The target is a thioesterase family protein from Alistipes.

Target sequence: MARKTEIPIQKRFSDVDSFHHVNNVSQQMYFDVGKVDYYRRVLGEDVLFDRLRIITVATSTSYLGQIRLEDEIAVTTVASKVGNKSVTLAQQLIHTAADGSRRVCSESTSVMVAFDFAAQQAVPVPDAWRKRMLGDGTDSSHSR

Starting minibinder sequence: SPFRLDAEALLAFIQEEMPGAKNIQLFPEALKDPEEGIPEFRKLLEAKGIPFFLEDKFKYEPH

Modelled complex:
């Protein structure tokens, strides 16, 4: 029911450490790419930087497996909960092997707040955002 | 309001929204007063045995 997005991640040589594994800071940046992609495709473009936005309060991440520079990776994003003024996003960093098999390399959960930058306060999540994130009505969580 | 809270209120909100979180990376902008609140938040997490990580920028930026 909830809309789930997936975006391929293009890595850079600087993303790996001296042991040839993608470092944790780079993985956090990949999760951010996933969030921006999710906002654009699910909520519509984040249309105005001086108006209503969705901002991160806190994140909890589990690093479950190593990622090499040559690994084909993608980030998935879904809203696991939508509160009155908050959204919880669940994300996975996934490696797809040449044979098509997939493994979860890292998982990240983020608590987000709908925030009005002009008023400098948290505001209720717009009903339109809530419906698009949860897939209410005829949406059925499929792309249109 | 789930934003610009003191350390105790913020932790309660985070734990309600992310129950069972095994670590917390905090964005300082969520605290009412980050310079005072970050040390308080760290103490609260240490008492609960939850690893605490702060974003690389240990600064408050009001945006």
């Amino acid at each position: 029911m909830a809309r789930k997005t997936e975006i391929p991640i293009q890595k850079r040589f600087s993303d790996v450490d001296s042991f040839h594994h993608v470092n944790n800071v780079s993985q956090q940046m990949y999760f951010d790419v996933g969030k921006v992609d999710y906002y654009r495709r699910v909520l519509g473009e984040d249309v105005l930087f001086d108006r209503l936005r969705i901002i991160t309060v806190a994140t909890s991440t589990s690093y479950l497996g190593q990622i090499r520079l040559e690994d084909e990776i993608a980030v998935t994003t879904v809203a696991s909960k939508v509160g009155n003024k908050s959204v919880t996003l669940a994300q996975q960093l996934i490696h797809t092997a040449a044979d098509g098999s997939r493994r979860v390399c890292s998982e990240s959960t983020s608590v987000m707040v709908a925030f009005d930058f002009a008023a400098q306060q948290a505001v209720p999540v717009p009903d339109a955002w809530r419906k698009r994130m949860l897939g209410d009505g005829t949406d059925s969580s499929h792309s249109r | 309001s789930p934003f610009r809270l003191d350390a105790e209120a913020l932790l309660a909100f985070i734990q309600e929204e992310m129950p069972g979180a095994k670590n917390i990376q905090l964005f300082p902008e969520a605290l009412k007063d980050p310079e005072e609140g970050i040390p308080e938040f760290r103490k609260l997490l240490e008492a609960k045995g939850i690893p605490f990580f702060l974003e690389d920028k240990f600064k408050y930026e009001p945006h």

Every structure here is predicted, and every statement about binding is inferred from those predictions rather than measured.

## Design 1

The first mutation takes binder proline 2 to leucine. The proline sits in the N-terminal loop, against target Lys85 and Val113. By the model, this design is about as likely to bind as the starting one, which remains the incumbent, or best so far. Leu2 reaches only Lys85, and binder Ile14 loses target Val57, apparently at little cost.

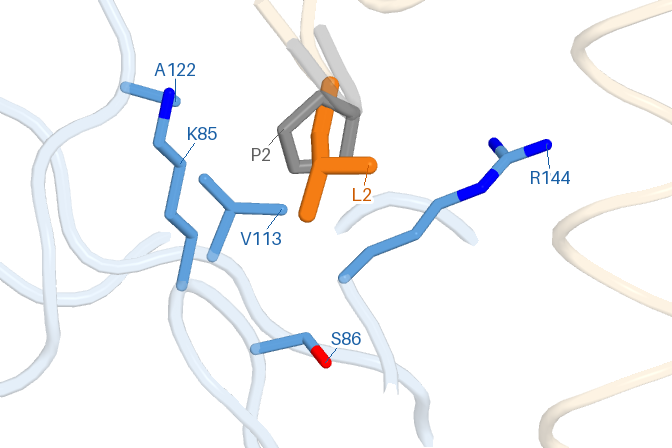
Proline 2 to leucine, old side chain gray and new orange, with target residues including Lys85 and Val113 in blue. Throughout, dashed lines are the polar contacts of just the one model drawn; the text counts only contacts that most of the models share.

## Design 2

Binder arginine 4 goes to phenylalanine and leucine 10 to threonine. Arg4 hydrogen-bonds from the loop to target Gln120, while Leu10, in the first helix, grazes target Val57. A weaker binder is expected. Phe4 settles on target Phe115, binder Phe3 leaves it, Thr10 makes no lasting contact, and the binder shifts. The new ring may displace its neighbor, though either mutation could be responsible.

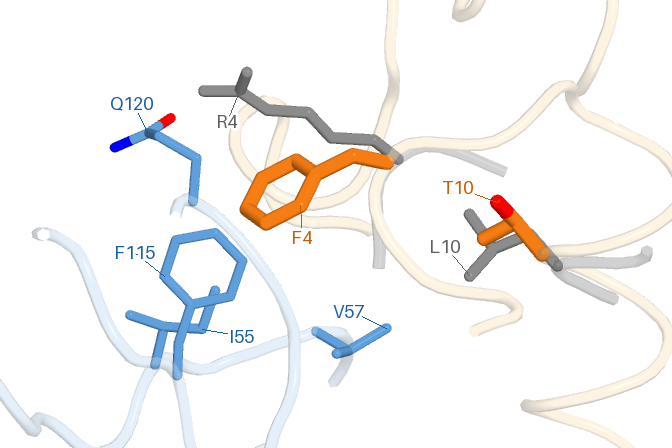
Arginine 4 to phenylalanine and leucine 10 to threonine, with target Val57, Phe115 and Gln120.

## Design 3

Here binder leucine 26 changes to phenylalanine and alanine 30 to valine. Leu26, in the first strand, brushes target Val57 and Ala58, and Ala30, in the following loop, rests on Val57. The model finds binding far less likely and cannot place the binder reliably. Both side chains grow, so crowding near Val57 is plausible.

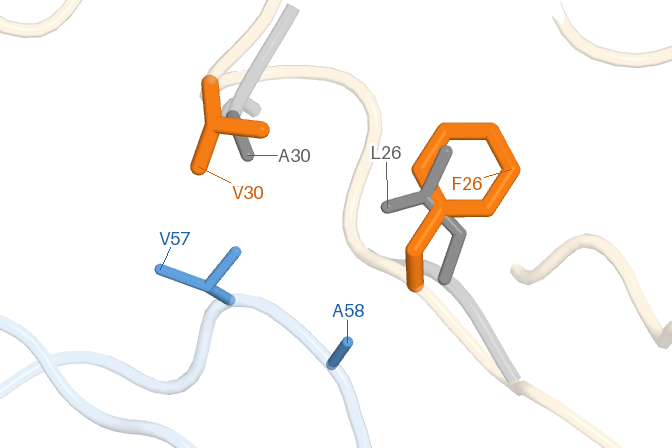
Leucine 26 to phenylalanine and alanine 30 to valine, with target Val57 and Ala58.

## Design 4

Binder glutamate 17 goes to tryptophan and isoleucine 24 to proline. From the helix, Glu17 forms a salt bridge with target Lys81 and touches Val111; from the strand, Ile24 skims target Ala58 and Thr59. A much weaker binder is expected. No convincing complex emerges. Tryptophan cannot form the salt bridge and proline tends to disrupt strands, so either could explain it.

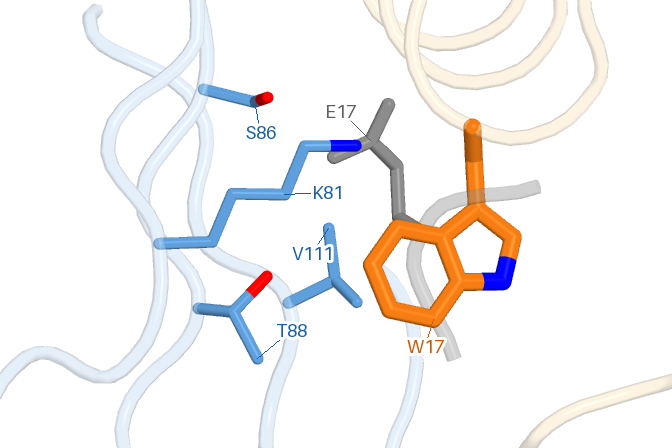
Glutamate 17 to tryptophan, with target Lys81 and Val111.

## Design 5

This design takes binder phenylalanine 13 to arginine and phenylalanine 27 to threonine. Helical Phe13 lies against target Ser86 and Val111. Phe27, just past the strand, covers target Thr56 and Val57 and shares a backbone hydrogen bond with the latter. Binding is far less likely, by the model. Arg13 hydrogen-bonds to Ser86 but leaves Val111, while Thr27 keeps Val57 and bonds to Thr56's backbone. A charge on a hydrophobic patch is a likely cause, though it is not tested alone.

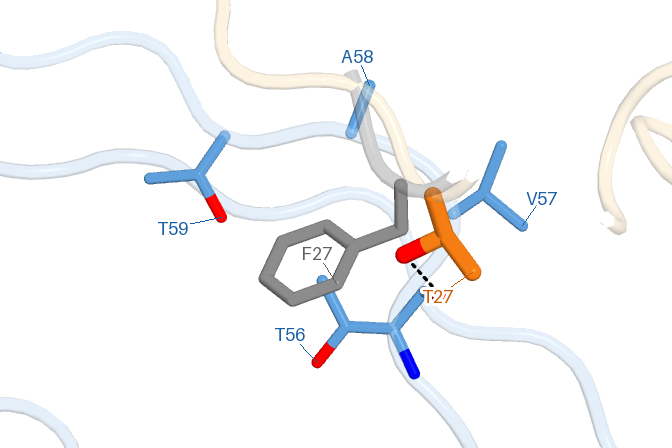
Phenylalanine 27 to threonine, with target Thr56 and Val57.

## Design 6

Binder phenylalanine 13 goes to tyrosine and asparagine 23 to glycine. Phe13 contacts target Ser86 and Val111, and Asn23, in the strand, hydrogen-bonds to target Ser60 and the Thr61 backbone. The design is expected to be a far weaker binder, and its placement is uncertain. Glycine may loosen the strand, or tyrosine's hydroxyl may be costly to bury.

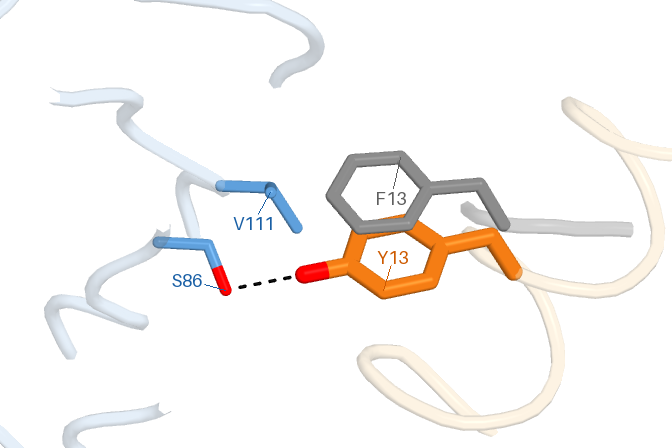
Phenylalanine 13 to tyrosine, with target Ser86 and Val111.

## Design 7

Two binder loop residues change: proline 2 to asparagine and alanine 21 to glutamine. Pro2 meets target Lys85 and Val113, while Ala21 only just reaches target Ser60. The model makes binding much less likely. With no trustworthy complex, the contacts cannot say why.

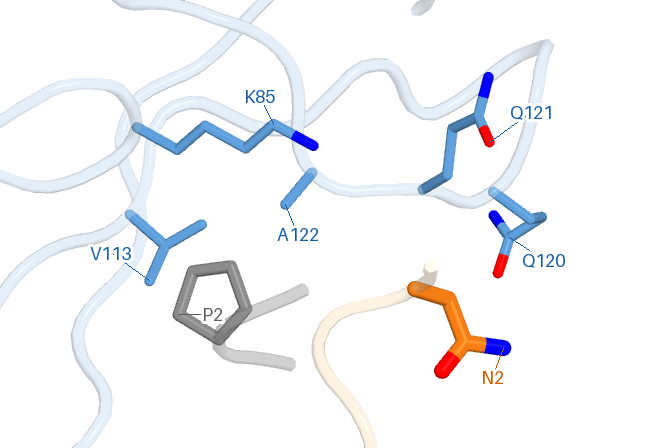
Proline 2 to asparagine, overlaid on the incumbent's pose, with target Lys85 and Val113.

## Design 8

Binder glutamate 16 goes to aspartate and alanine 21 to glycine. The old residues have only glancing contact with target Lys81 and Ser60, respectively. A far weaker binder is expected. Asp16 makes no stable contact, Gly21 still grazes Ser60, and packing rearranges elsewhere, with binder Phe13 leaving target Ser86. Aspartate suits helices poorly and glycine adds flexibility, so the binder's own fold may suffer.

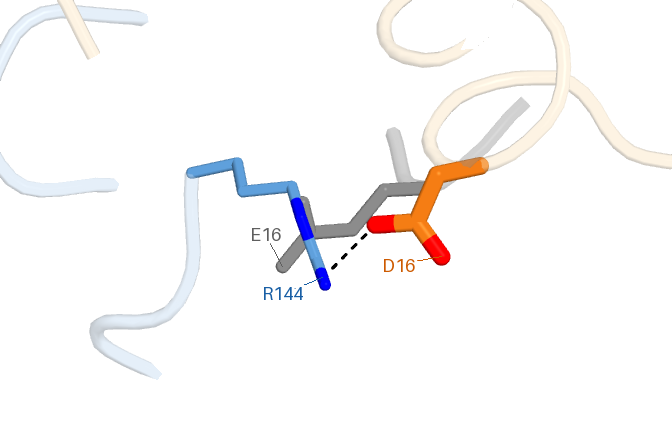
Glutamate 16 to aspartate, with target Arg144.

## Design 9

Next are binder glutamine 25 to asparagine and phenylalanine 27 to serine. Gln25, in the strand, pairs backbone to backbone with target Thr59; Phe27 does so with target Val57 and lies over Thr56. The modelled likelihood of binding is essentially unchanged, and the incumbent stays. Both pairings survive, and Ser27 hydrogen-bonds to Thr56's backbone. Main-chain bonding may be why smaller side chains are tolerated.

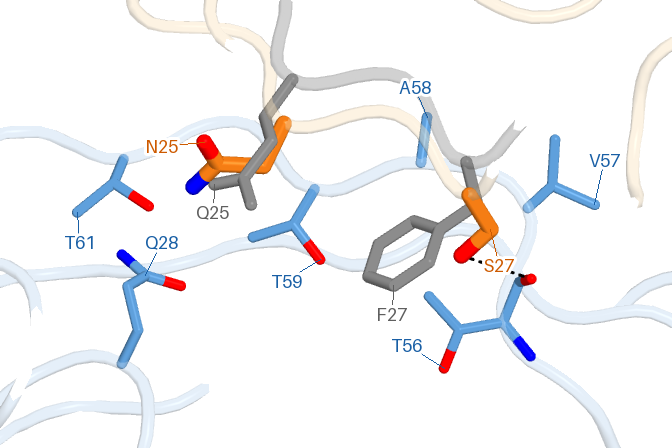
Glutamine 25 to asparagine and phenylalanine 27 to serine, with target Thr56, Val57 and Thr59.

## Design 10

In the binder strand, isoleucine 24 goes to proline and glutamine 25 to arginine. Ile24 lightly touches target Ala58 and Thr59, and Gln25 pairs with Thr59's backbone. This design is far less likely to bind, by the model, and has no dependable pose. Design 4 shares the proline and the outcome, which suggests strand distortion without isolating it.

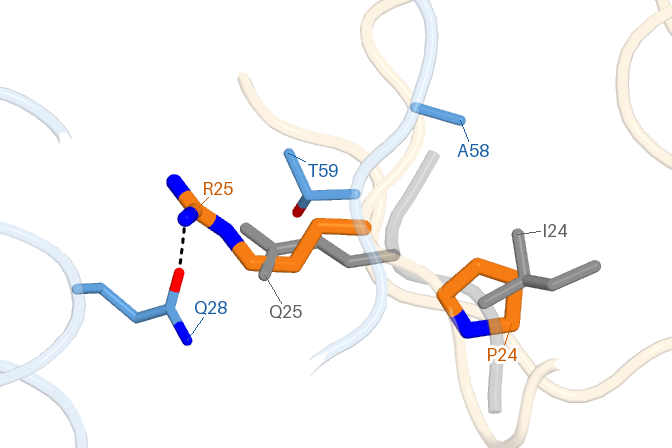
Isoleucine 24 to proline and glutamine 25 to arginine, with target Gln28, Ala58 and Thr59.

## Design 11

The only mutation is binder phenylalanine 3 to arginine, where the loop lays a ring against target Ile55 and Phe115. A weaker binder is expected. Arg3 keeps Phe115 but loses Ile55, probably because a flexible, charged side chain covers this greasy patch poorly.

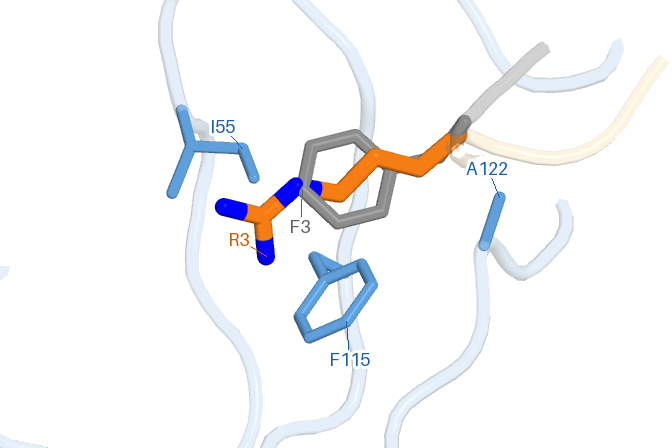
Phenylalanine 3 to arginine, with target Ile55 and Phe115.

## Design 12

Binder phenylalanine 27, which lies over target Thr56 and Val57, now goes to serine alone. The model finds this design more likely to bind, and it becomes the incumbent. Ser27 keeps the packing and backbone bond with Val57 and adds a hydrogen bond to Thr56's backbone. Binder Phe3 gains target Val57 and Val113, and binder Met18 gains target Thr59. The small side chain may let the binder seat more closely. In design 9, Asn25 apparently offsets this benefit.

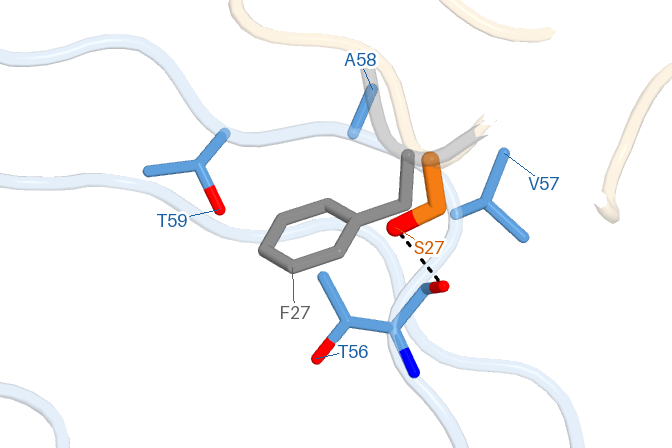
Phenylalanine 27 to serine, with target Thr56, Val57 and Thr59.

## Design 13

With Ser27 carried forward, binder phenylalanine 3 goes to tyrosine and phenylalanine 58 to tryptophan. Phe3 nestles among target Ile55, Val57, Val113 and Phe115, while Phe58, in the C-terminal loop, touches target Val25 and Met29. The result is expected to be a weaker binder. Tyr3 loses Val57, and Trp58 has no persistent target contact. Lost hydrophobic packing at either site could account for it.

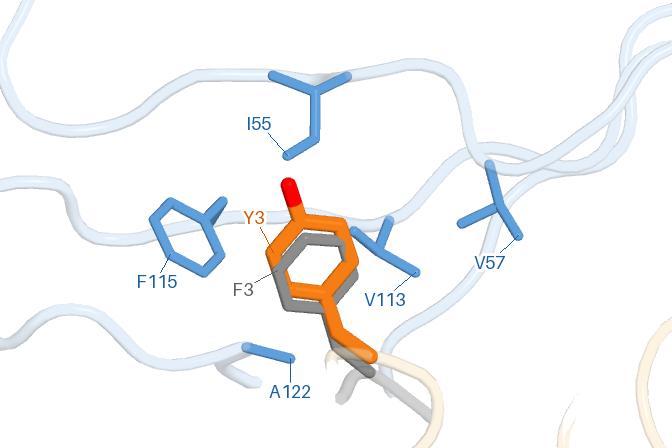
Phenylalanine 3 to tyrosine, with target Ile55, Val57, Val113 and Phe115.

## Design 14

Binder proline 2 goes to leucine again, with the proline now touching target Ala122 as well as Lys85 and Val113. By the model, binding is less likely. Leu2 misses Ala122, and binder Phe3 loses Val113. Given the neutral result in design 1, proline's value seems to depend on how the loop is seated.

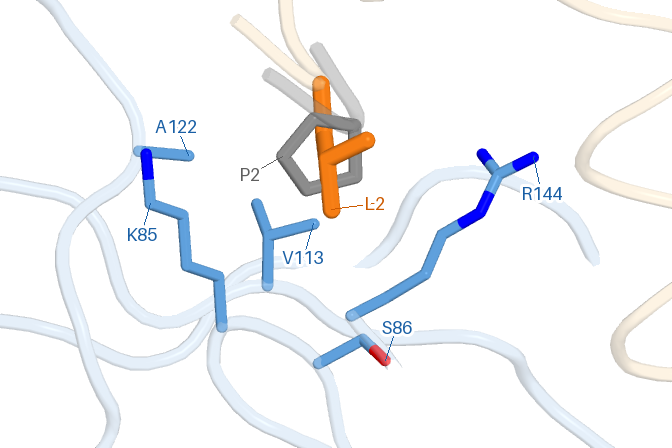
Proline 2 to leucine, with target Lys85, Val113 and Ala122.

## Design 15

Binder glutamine 25 goes to isoleucine and proline 51 to lysine. Gln25 makes its backbone bond to target Thr59, while Pro51, in the second strand, has no regular target contact. A stronger binder is expected, and both mutations join Ser27 in the new incumbent. Ile25 keeps the bond and adds packing against target Gln28 and Thr59, binder Glu17 gains a hydrogen bond to target Thr88, and Lys51 stays off the interface. Isoleucine suits strands, but removing a strand proline could also help the fold, so the credit is unresolved.

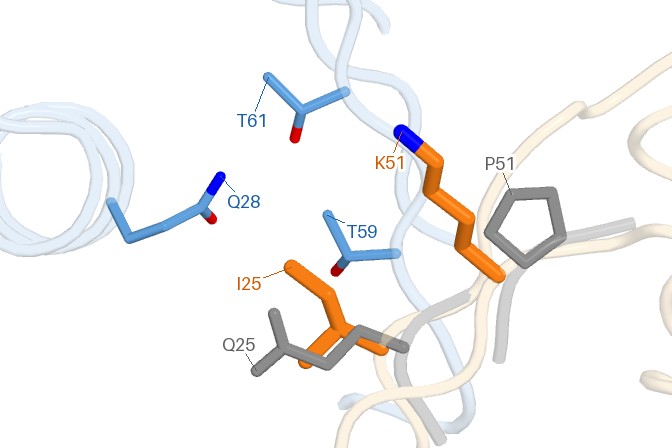
Glutamine 25 to isoleucine and proline 51 to lysine, with target Gln28 and Thr59.

## Design 16

This design changes binder arginine 4 to proline and glutamate 17 to proline. Arg4 hydrogen-bonds to target Gln120, and Glu17 engages target Lys81, Thr88 and Val111. The model rates binding less likely. The binder shifts, Pro4 lets go of Gln120, and Pro17 touches Thr88 and Val111 without the salt bridge or hydrogen bond. Lost polar contacts and a strained helix are both plausible causes.

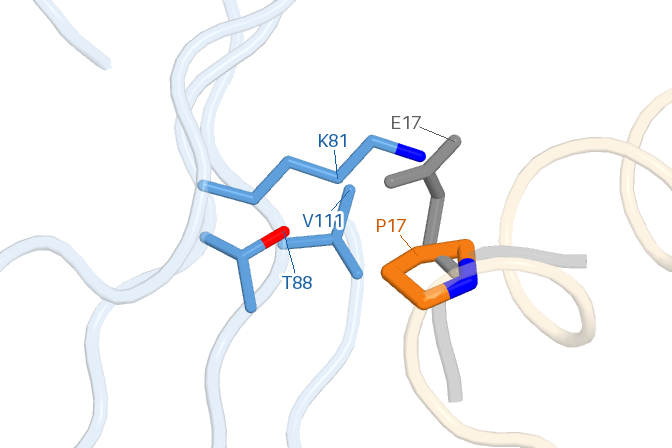
Glutamate 17 to proline, with target Lys81, Thr88 and Val111.

## Design 17

Binder proline 2 goes to leucine and isoleucine 25 to asparagine. Pro2 rests on target Lys85, Val113 and Ala122, and Ile25 on target Gln28 and Thr59. Expected binding is about the same, so the incumbent stands. Leu2 keeps only Lys85, and Asn25 only the backbone bond to Thr59. Binder Phe13 gains target Ser86 and Val113, which may compensate. The result cautions against treating Ile25's packing as essential.

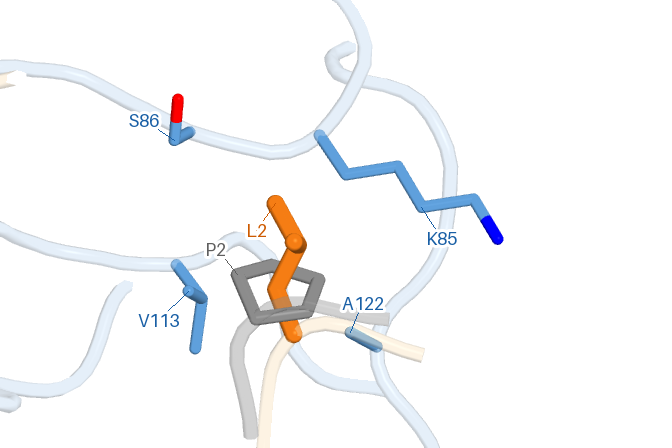
Proline 2 to leucine, with target Lys85, Ser86, Val113 and Ala122.

## What the predictions favor

The best overall is design 15, carrying phenylalanine 27 to serine, glutamine 25 to isoleucine and proline 51 to lysine. It is expected to be a far stronger binder than the start, and its interface is confidently predicted.

Final sequence: SPFRLDAEALLAFIQEEMPGAKNIILSPEALKDPEEGIPEFRKLLEAKGIKFFLEDKFKYEPH

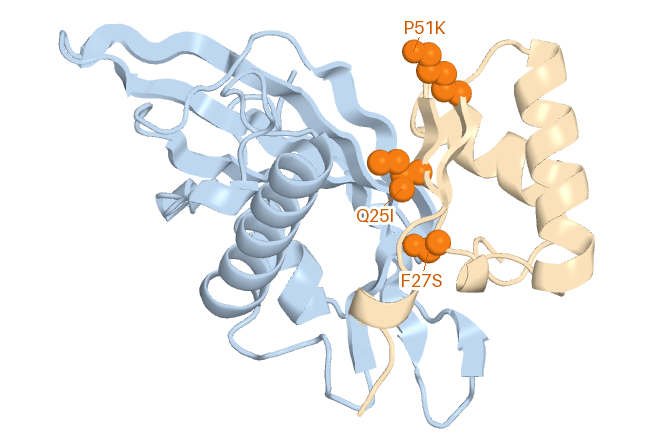
The final complex, with the target pale blue, the binder pale orange and side chains changed from the start as orange spheres.

The predictions favor a binder that hydrogen-bonds along the target strand from Val57 to Thr61, here through binder Asn23, Ile25 and Ser27. Serine in place of phenylalanine at 27 is the only gain traced to a single mutation, although its bond to target Thr56 is absent from the final model. Isoleucine fits at 25, where the backbone bond persists with glutamine and asparagine too.

They also favor hydrophobic cover for the target's sheet: binder Phe3 on target Ile55, Val57, Val113 and Phe115, binder Phe13 and Met18 on target Val111, and binder Ile14 and the small Ala30 on target Val57. Proline is the safest choice at binder position 2. Around this core, binder Arg4 hydrogen-bonds to target Gln120, and binder Glu17 and Lys59 form salt bridges with target Lys81 and Asp32, respectively.

The clearest thing to avoid is arginine in place of binder Phe3. Paired mutations argue more tentatively against more polar residues at binder position 13, extra bulk at 26 and 30, proline at 17 or 24, and glycine at 21 or 23.